# Nanobody mutations against a Cryptococcus AA1-like domain-containing protein

The target was the AA1-like domain-containing protein from Cryptococcus: MFKSATVLATLALIVSPVLAADYRVLVNKPDCQTVDQFKFNYETLCPVFDVGSPNTYKGVLFEAGDFSGANNATQARVYCTWTNATDGSTYTLSDDVAISLGGSKA

Starting nanobody, numbered sequentially along the chain: DVQLVESGGGLVQAGGSLRLSCAASGFLTLPYTRYWGRQAPGKGREWVSGIQWVGQWIAYASSVKGRFTISRDNAKNTLYLQMNNLKPEDTALYYCARYMRNGQDKQGSYDPHWGQGTQVTVSS

In silico complex, binder last:
Amino acid sequence: MFKSATVLATLALIVSPVLAADYRVLVNKPDCQTVDQFKFNYETLCPVFDVGSPNTYKGVLFEAGDFSGANNATQARVYCTWTNATDGSTYTLSDDVAISLGGSKA
Amino acid sequence: DVQLVESGGGLVQAGGSLRLSCAASGFLTLPYTRYWGRQAPGKGREWVSGIQWVGQWIAYASSVKGRFTISRDNAKNTLYLQMNNLKPEDTALYYCARYMRNGQDKQGSYDPHWGQGTQVTVSS
Repeated sequence: MFKSATVLATLALIVSPVLAADYRVLVNKPDCQTVDQFKFNYETLCPVFDVGSPNTYKGVLFEAGDFSGANNATQARVYCTWTNATDGSTYTLSDDVAISLGGSKA
Repeated sequence: DVQLVESGGGLVQAGGSLRLSCAASGFLTLPYTRYWGRQAPGKGREWVSGIQWVGQWIAYASSVKGRFTISRDNAKNTLYLQMNNLKPEDTALYYCARYMRNGQDKQGSYDPHWGQGTQVTVSS
């Protein structure tokens, strides 16, 4: 309970349900935007994307490149998450934000 | 269903100004964003500037920031691009585009509906 439980208590309190699901998806950068421009536009648009609805922004992430560590100039791993005000569930606008900036779903 | 008609292009000397308009018609119940793109001969499409239709978000490509201003008139369903201090490298076919979430819930197309464009030619 104590030392093995110290690992468990530490693990259970900081890693179990607090470790969020990996919402990242792969998207293609729009042609003539740099990665830095695409990152900035993605990170600033996501928090306000569904404005006018009762729903609330939850989180955004933008990481250049694909899941294999390649294509840093042409692709990104991203997510854009919001909370449904009616039932408290998380939903994603990850592809929607990218597409509205001229990108595409990979 | 959605039709986008660009206007306001033309020939202008370097340093000059033009104002482009993009009128939209058809089904428009839930637009998210609209943007201006451009395409010079033999080049790919370049995203120029985008605007959130209901909110306050606006962004510009670095090549036009400080010279171009995007705006909208929701009552007229019209998007504008004020282009100042024009340069020869701004010569392109300018088109507007819009993002709408289609019936496949959260999925859209990277190639949304766009108009035929309006030509801007900047002479040196």

All structures and effects on binding were computed rather than measured.

## Step 1: Tyr99 to Ile

Introduced into the starting nanobody, the first baseline, Tyr99 to Ile in CDR3 produced a large loss in predicted binding. The tyrosine had rested against target Phe49, Asp96 and Ile99 and hydrogen-bonded to Asp96. The variant had no reliable pose, perhaps because isoleucine lacks both the ring and the hydroxyl.

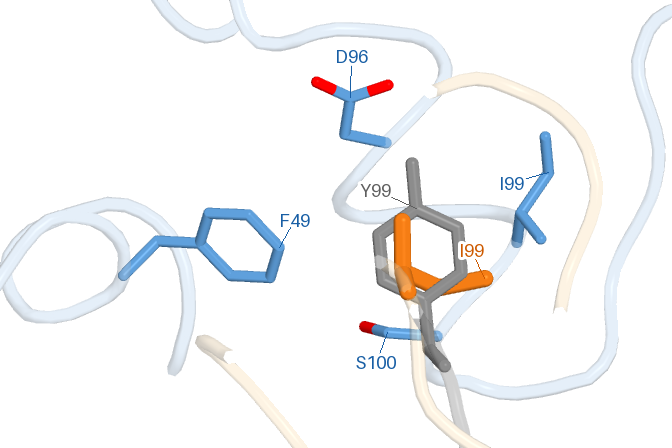
Tyr99 to Ile, with the old side chain gray, the new one orange, and target Phe49, Asp96, Ile99 and Ser100 blue. Each close-up shows one of several predicted models, with close polar atoms joined by dashes; the discussion ignores those that don't recur across predictions.

## Step 2: Trp57 to Lys

For the CDR2 variant Trp57 to Lys, predicted binding deteriorated sharply. Tryptophan had covered target Asn41, Thr44, Leu45, Val48 and Leu101, with a hydrogen bond to Thr44. The new complex was uncertain, but a slender, charged lysine seemed a poor cover for this broad, partly hydrophobic patch.

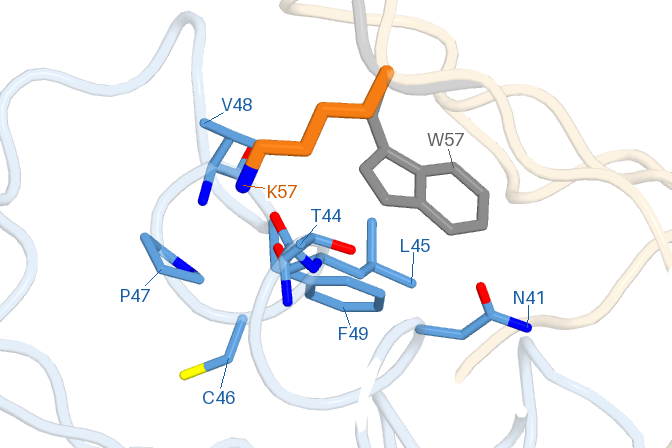
Trp57 to Lys, overlaid on the baseline pose near target Asn41, Thr44, Leu45 and Val48.

## Step 3: Tyr99 to Val

With Tyr99 changed to Val, expected affinity decreased greatly, and the nanobody could not be placed with confidence. Valine is even shorter than isoleucine and presumably left a gap beside target Phe49 and Ile99.

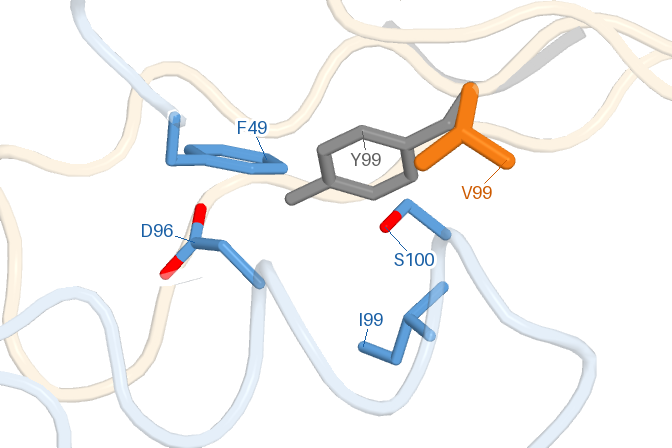
Tyr99 to Val, overlaid on the baseline pose near target Phe49, Asp96 and Ile99.

## Step 4: Gln52 to Met

Mutating Gln52 to Met in CDR2 produced a large loss in modelled binding. Glutamine had touched target Val48 and hydrogen-bonded to its backbone. Methionine is similar in size but cannot donate that bond, which may be why no dependable pose emerged.

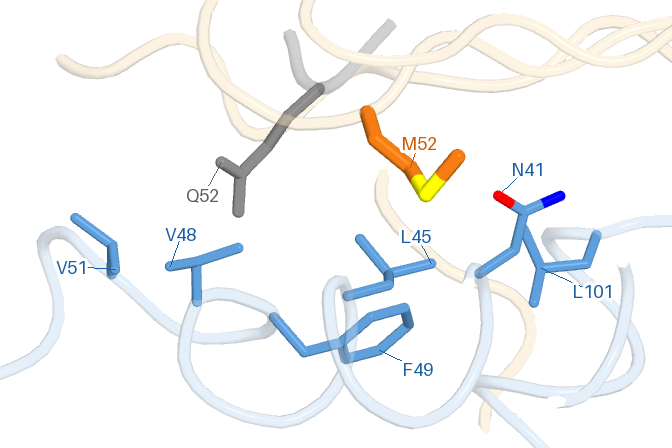
Gln52 to Met beside target Leu45, Val48, Phe49 and Val51.

## Step 5: Thr33 to Ser

For Thr33 to Ser in CDR1, computed binding weakened severely. Threonine had sat against target Ser100, while the variant's placement was unclear. Serine keeps the hydroxyl, so the missing methyl group probably mattered for packing or loop shape.

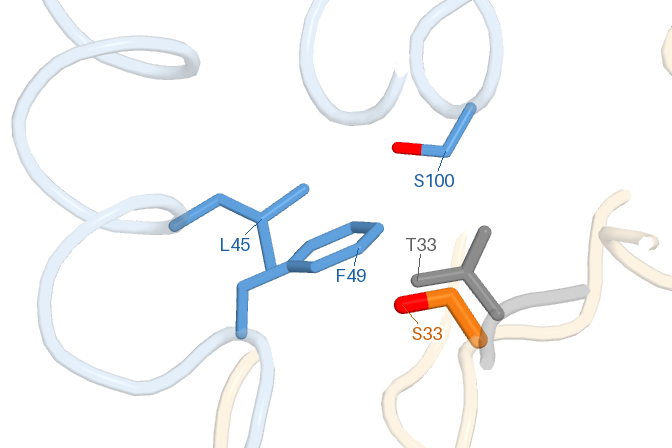
Thr33 to Ser beside target Leu45, Phe49 and Ser100.

## Step 6: Thr33 to Ala

When Thr33 was changed to Ala, predicted affinity fell steeply, again without a trustworthy pose. Both alanine and serine lack threonine's branch, suggesting that its shape supported the fit against target Ser100.

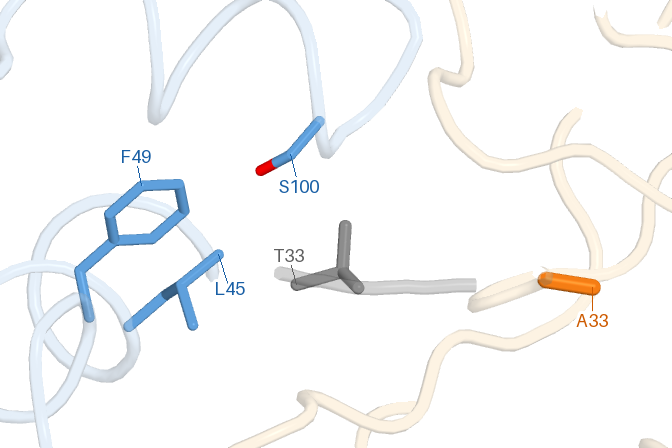
Thr33 to Ala, superimposed on the baseline pose near target Leu45, Phe49 and Ser100.

## Step 7: Tyr99 to Phe

In the baseline, Tyr99 to Phe produced a loss in predicted binding, though a milder one than Ile or Val had. Phenylalanine kept the ring but dropped the hydroxyl that had bonded to target Asp96. Both features therefore appeared useful, although the pose was too uncertain to confirm that the ring stayed put.

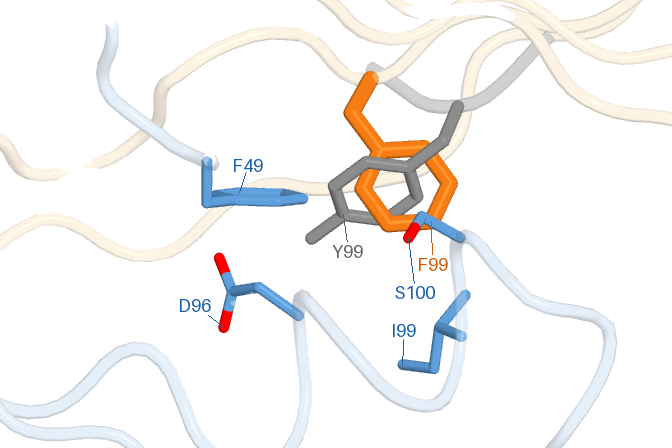
Tyr99 to Phe beside target Phe49, Asp96 and Ile99.

## Step 8: Ala59 to His

For the CDR2 variant Ala59 to His, modelled binding deteriorated greatly. Alanine had only grazed target Asn41, so there was little contact to lose. No reliable complex was obtained, but the larger histidine may have crowded the target helix.

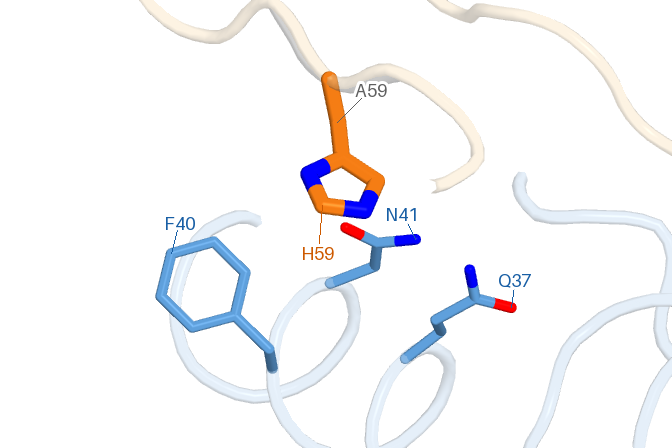
Ala59 to His, overlaid on the baseline pose near target Gln37, Phe40 and Asn41.

## Step 9: Tyr99 to Arg

With Tyr99 mutated to Arg, expected affinity dropped sharply. Arginine could in principle have paired with target Asp96, but no convincing pose supported that. Charge apparently could not replace an aromatic ring against target Phe49 and Ile99.

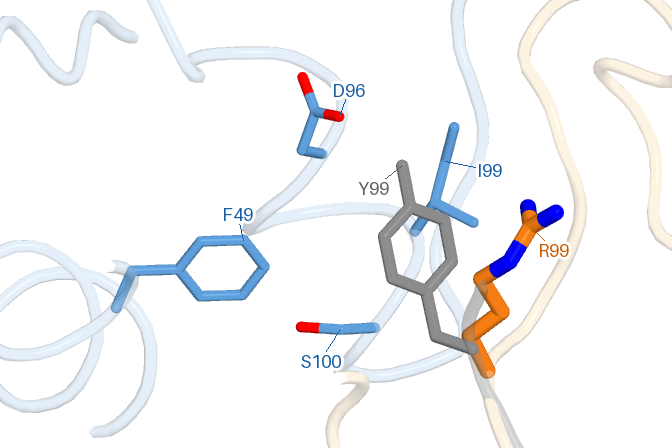
Tyr99 to Arg, superimposed on the baseline pose near target Phe49, Asp96 and Ile99.

## Step 10: Gln52 to Trp

Introducing Gln52 to Trp caused a large loss in computed binding and left the pose unresolved. Tryptophan can donate a hydrogen bond, but its bulky ring probably could not present it to the backbone of target Val48 as glutamine had.

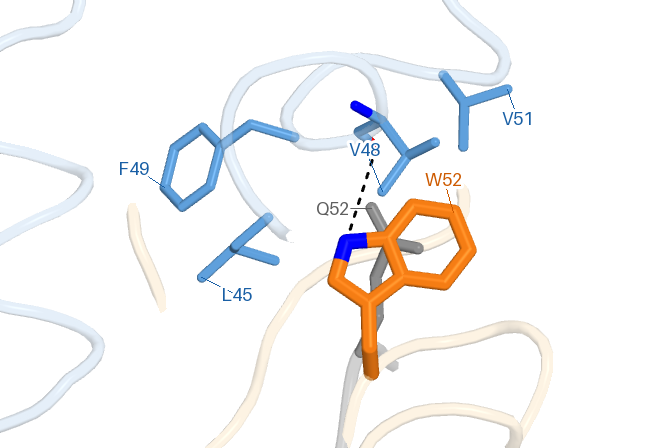
Gln52 to Trp beside target Leu45, Val48, Phe49 and Val51.

## Step 11: Gln52 to Lys

For Gln52 to Lys, predicted binding was far weaker, with no secure placement. Reaching the backbone of target Val48 would likely have meant partly burying a charge where a neutral amide had been.

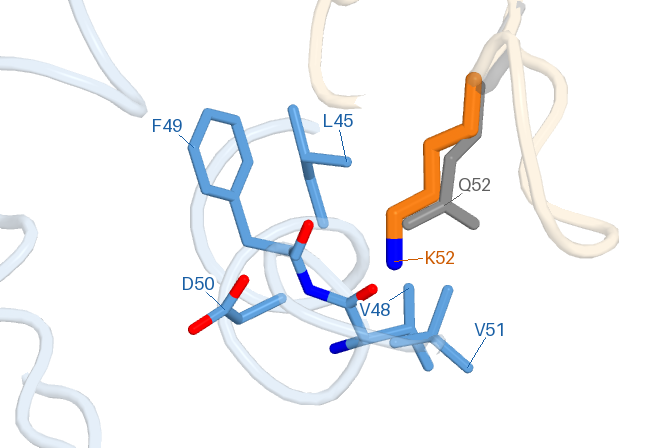
Gln52 to Lys, overlaid on the baseline pose near target Val48, Phe49 and Asp50.

## Step 12: Gln52 to Glu

On changing Gln52 to Glu, expected affinity decreased greatly, and the binding mode was again doubtful. Glutamate has nearly glutamine's shape but is charged and cannot donate to a backbone carbonyl. Together, the mutations here pointed to a need for a neutral donor of modest size.

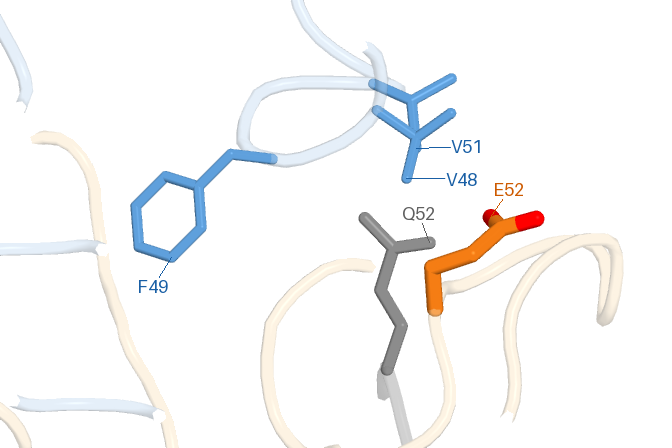
Gln52 to Glu beside target Val48, Phe49 and Val51.

## Step 13: Arg101 to Asn

The CDR3 mutation Arg101 to Asn produced a large loss in predicted binding. Arginine had lain against target Leu93 and formed a salt bridge with Asp96. The variant gave no credible pose, plausibly because asparagine lacks the reach and charge. The starting nanobody was still the baseline.

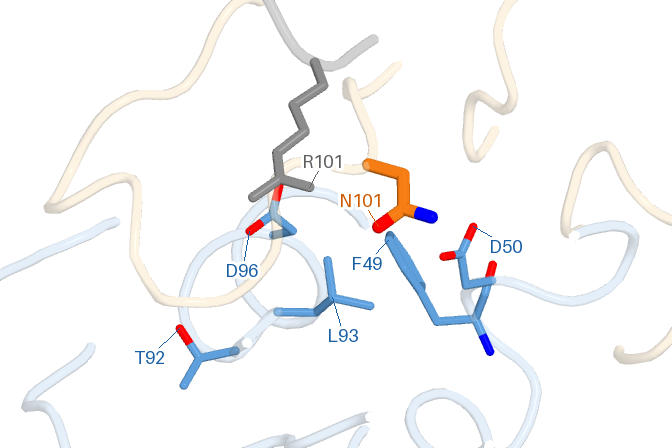
Arg101 to Asn, superimposed on the baseline pose near target Thr92, Leu93 and Asp96.

## Step 14: Tyr32 to Arg

For Tyr32 to Arg in CDR1, predicted binding improved. Arginine kept tyrosine's contact with target Phe49 and added a salt bridge to neighboring Asp50. Its long stem and charged tip seemed well matched to that aromatic and acidic pair. Elsewhere, nanobody Lys106 gained a hydrogen bond to the backbone of target Thr92. This variant became the baseline.

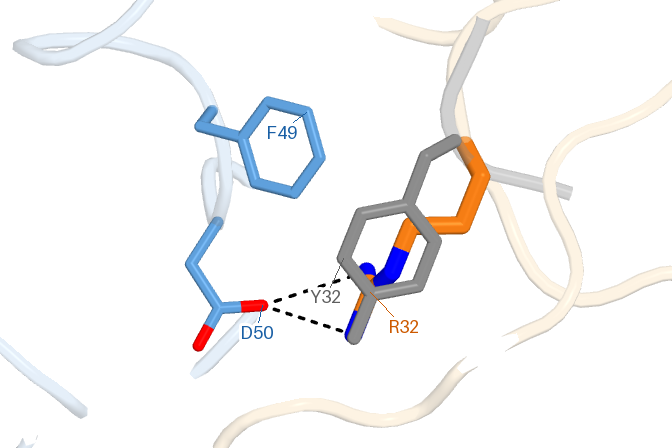
Tyr32 to Arg beside target Phe49 and Asp50.

## Step 15: Tyr35 to Phe

With Tyr35 changed to Phe in CDR1, expected affinity increased. Tyrosine had only brushed target Ile99 and Ser100, whereas phenylalanine settled against Ser100, perhaps fitting better without the hydroxyl. The gain came despite nanobody Lys106 losing its bond to target Thr92. Phe35 joined Arg32 in the baseline.

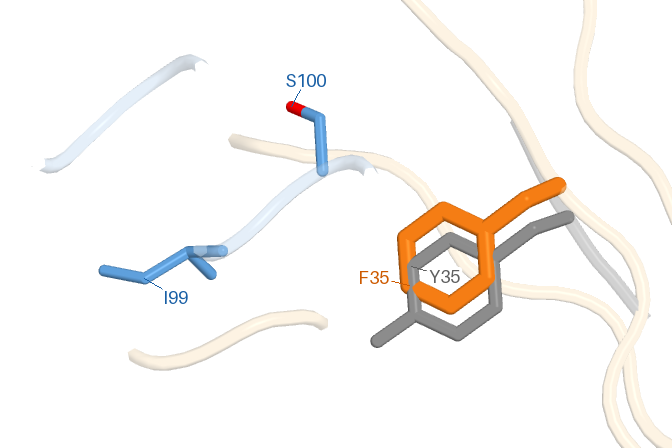
Tyr35 to Phe beside target Ile99 and Ser100.

## Step 16: Trp57 to Thr

Introduced into this baseline, Trp57 to Thr produced a large loss in modelled binding and was not kept. The pose was unreliable, but threonine was presumably too small to span target Asn41, Thr44, Leu45, Val48 and Leu101. Like lysine, it lacked the broad indole surface.

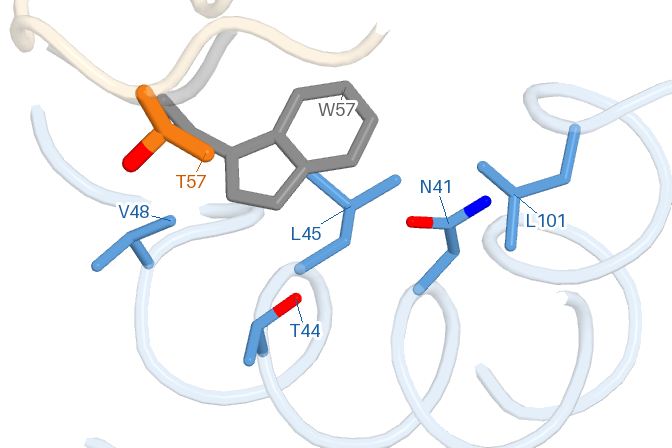
Trp57 to Thr, overlaid on the baseline pose near target Thr44, Leu45, Val48 and Leu101.

## Step 17: Gln104 to Arg

For the CDR3 variant Gln104 to Arg, predicted binding deteriorated. Glutamine had leaned on target Tyr91, while arginine found no consistent partner. That lost contact probably explained the decline, and the baseline stood.

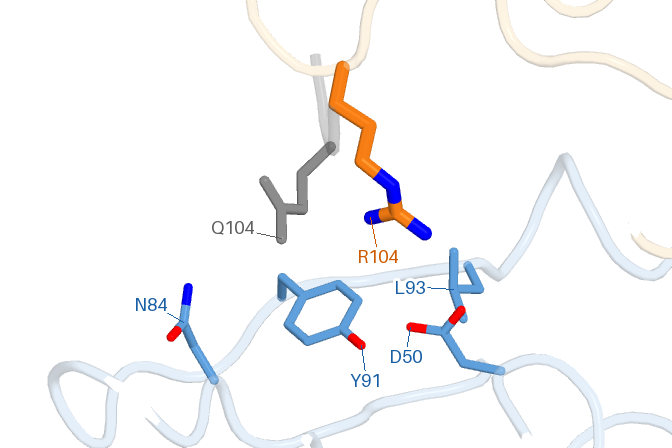
Gln104 to Arg beside target Asp50, Asn84, Tyr91 and Leu93.

## Step 18: Gln104 to Pro

When Gln104 was mutated to Pro, expected affinity rose, and the mutation was kept. Proline retained the contact with target Tyr91 and added one with Asn84, both in strands. Its compact ring may have fitted that surface while stiffening CDR3.

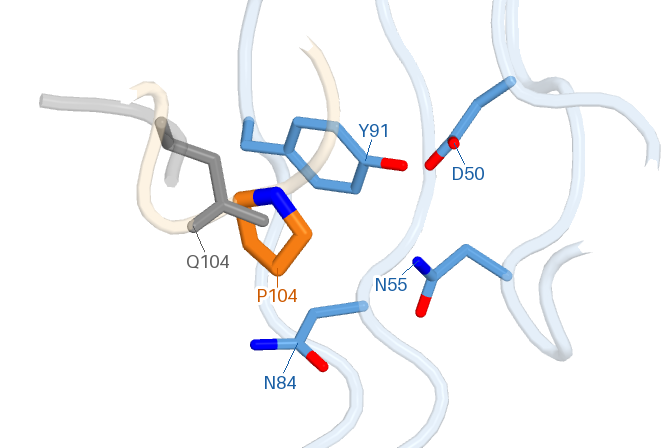
Gln104 to Pro near target Asn84 and Tyr91, with the previous nanobody overlaid on the new pose.

## What the predictions favored

The best design combined Tyr32 to Arg, Tyr35 to Phe and Gln104 to Pro. It had a confidently modelled interface and far better predicted binding than the start.

Its sequence was: DVQLVESGGGLVQAGGSLRLSCAASGFLTLPRTRFWGRQAPGKGREWVSGIQWVGQWIAYASSVKGRFTISRDNAKNTLYLQMNNLKPEDTALYYCARYMRNGPDKQGSYDPHWGQGTQVTVSS

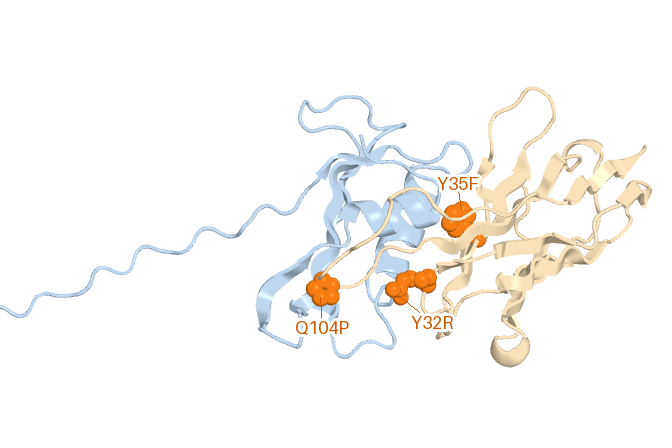
The final complex, with the target pale blue, the nanobody pale orange and the side chains that differ from the start as orange spheres.

The predictions favored a nanobody anchored by aromatics that also hydrogen-bond: Trp57 over target Thr44, Leu45 and Val48, and Tyr99 against target Phe49, Asp96 and Ile99. Around them, they favored Arg101 for pairing with target Asp96, branched Thr33 against target Ser100, and the neutral amide of Gln52, which in the final model bonded to the backbone of target Val48 and Phe49.

The gains came from arginine at nanobody position 32, a ring without a hydroxyl at 35 and compact proline at 104. Arg32's salt bridge was not among the final model's contacts, so its lasting role was less certain.

The predictions argued against replacing either aromatic anchor, trimming Thr33, shortening and neutralizing Arg101, or exchanging the amide at 52 for a charged or hydrophobic group. They also disfavored histidine in place of the small Ala59, and arginine at 104.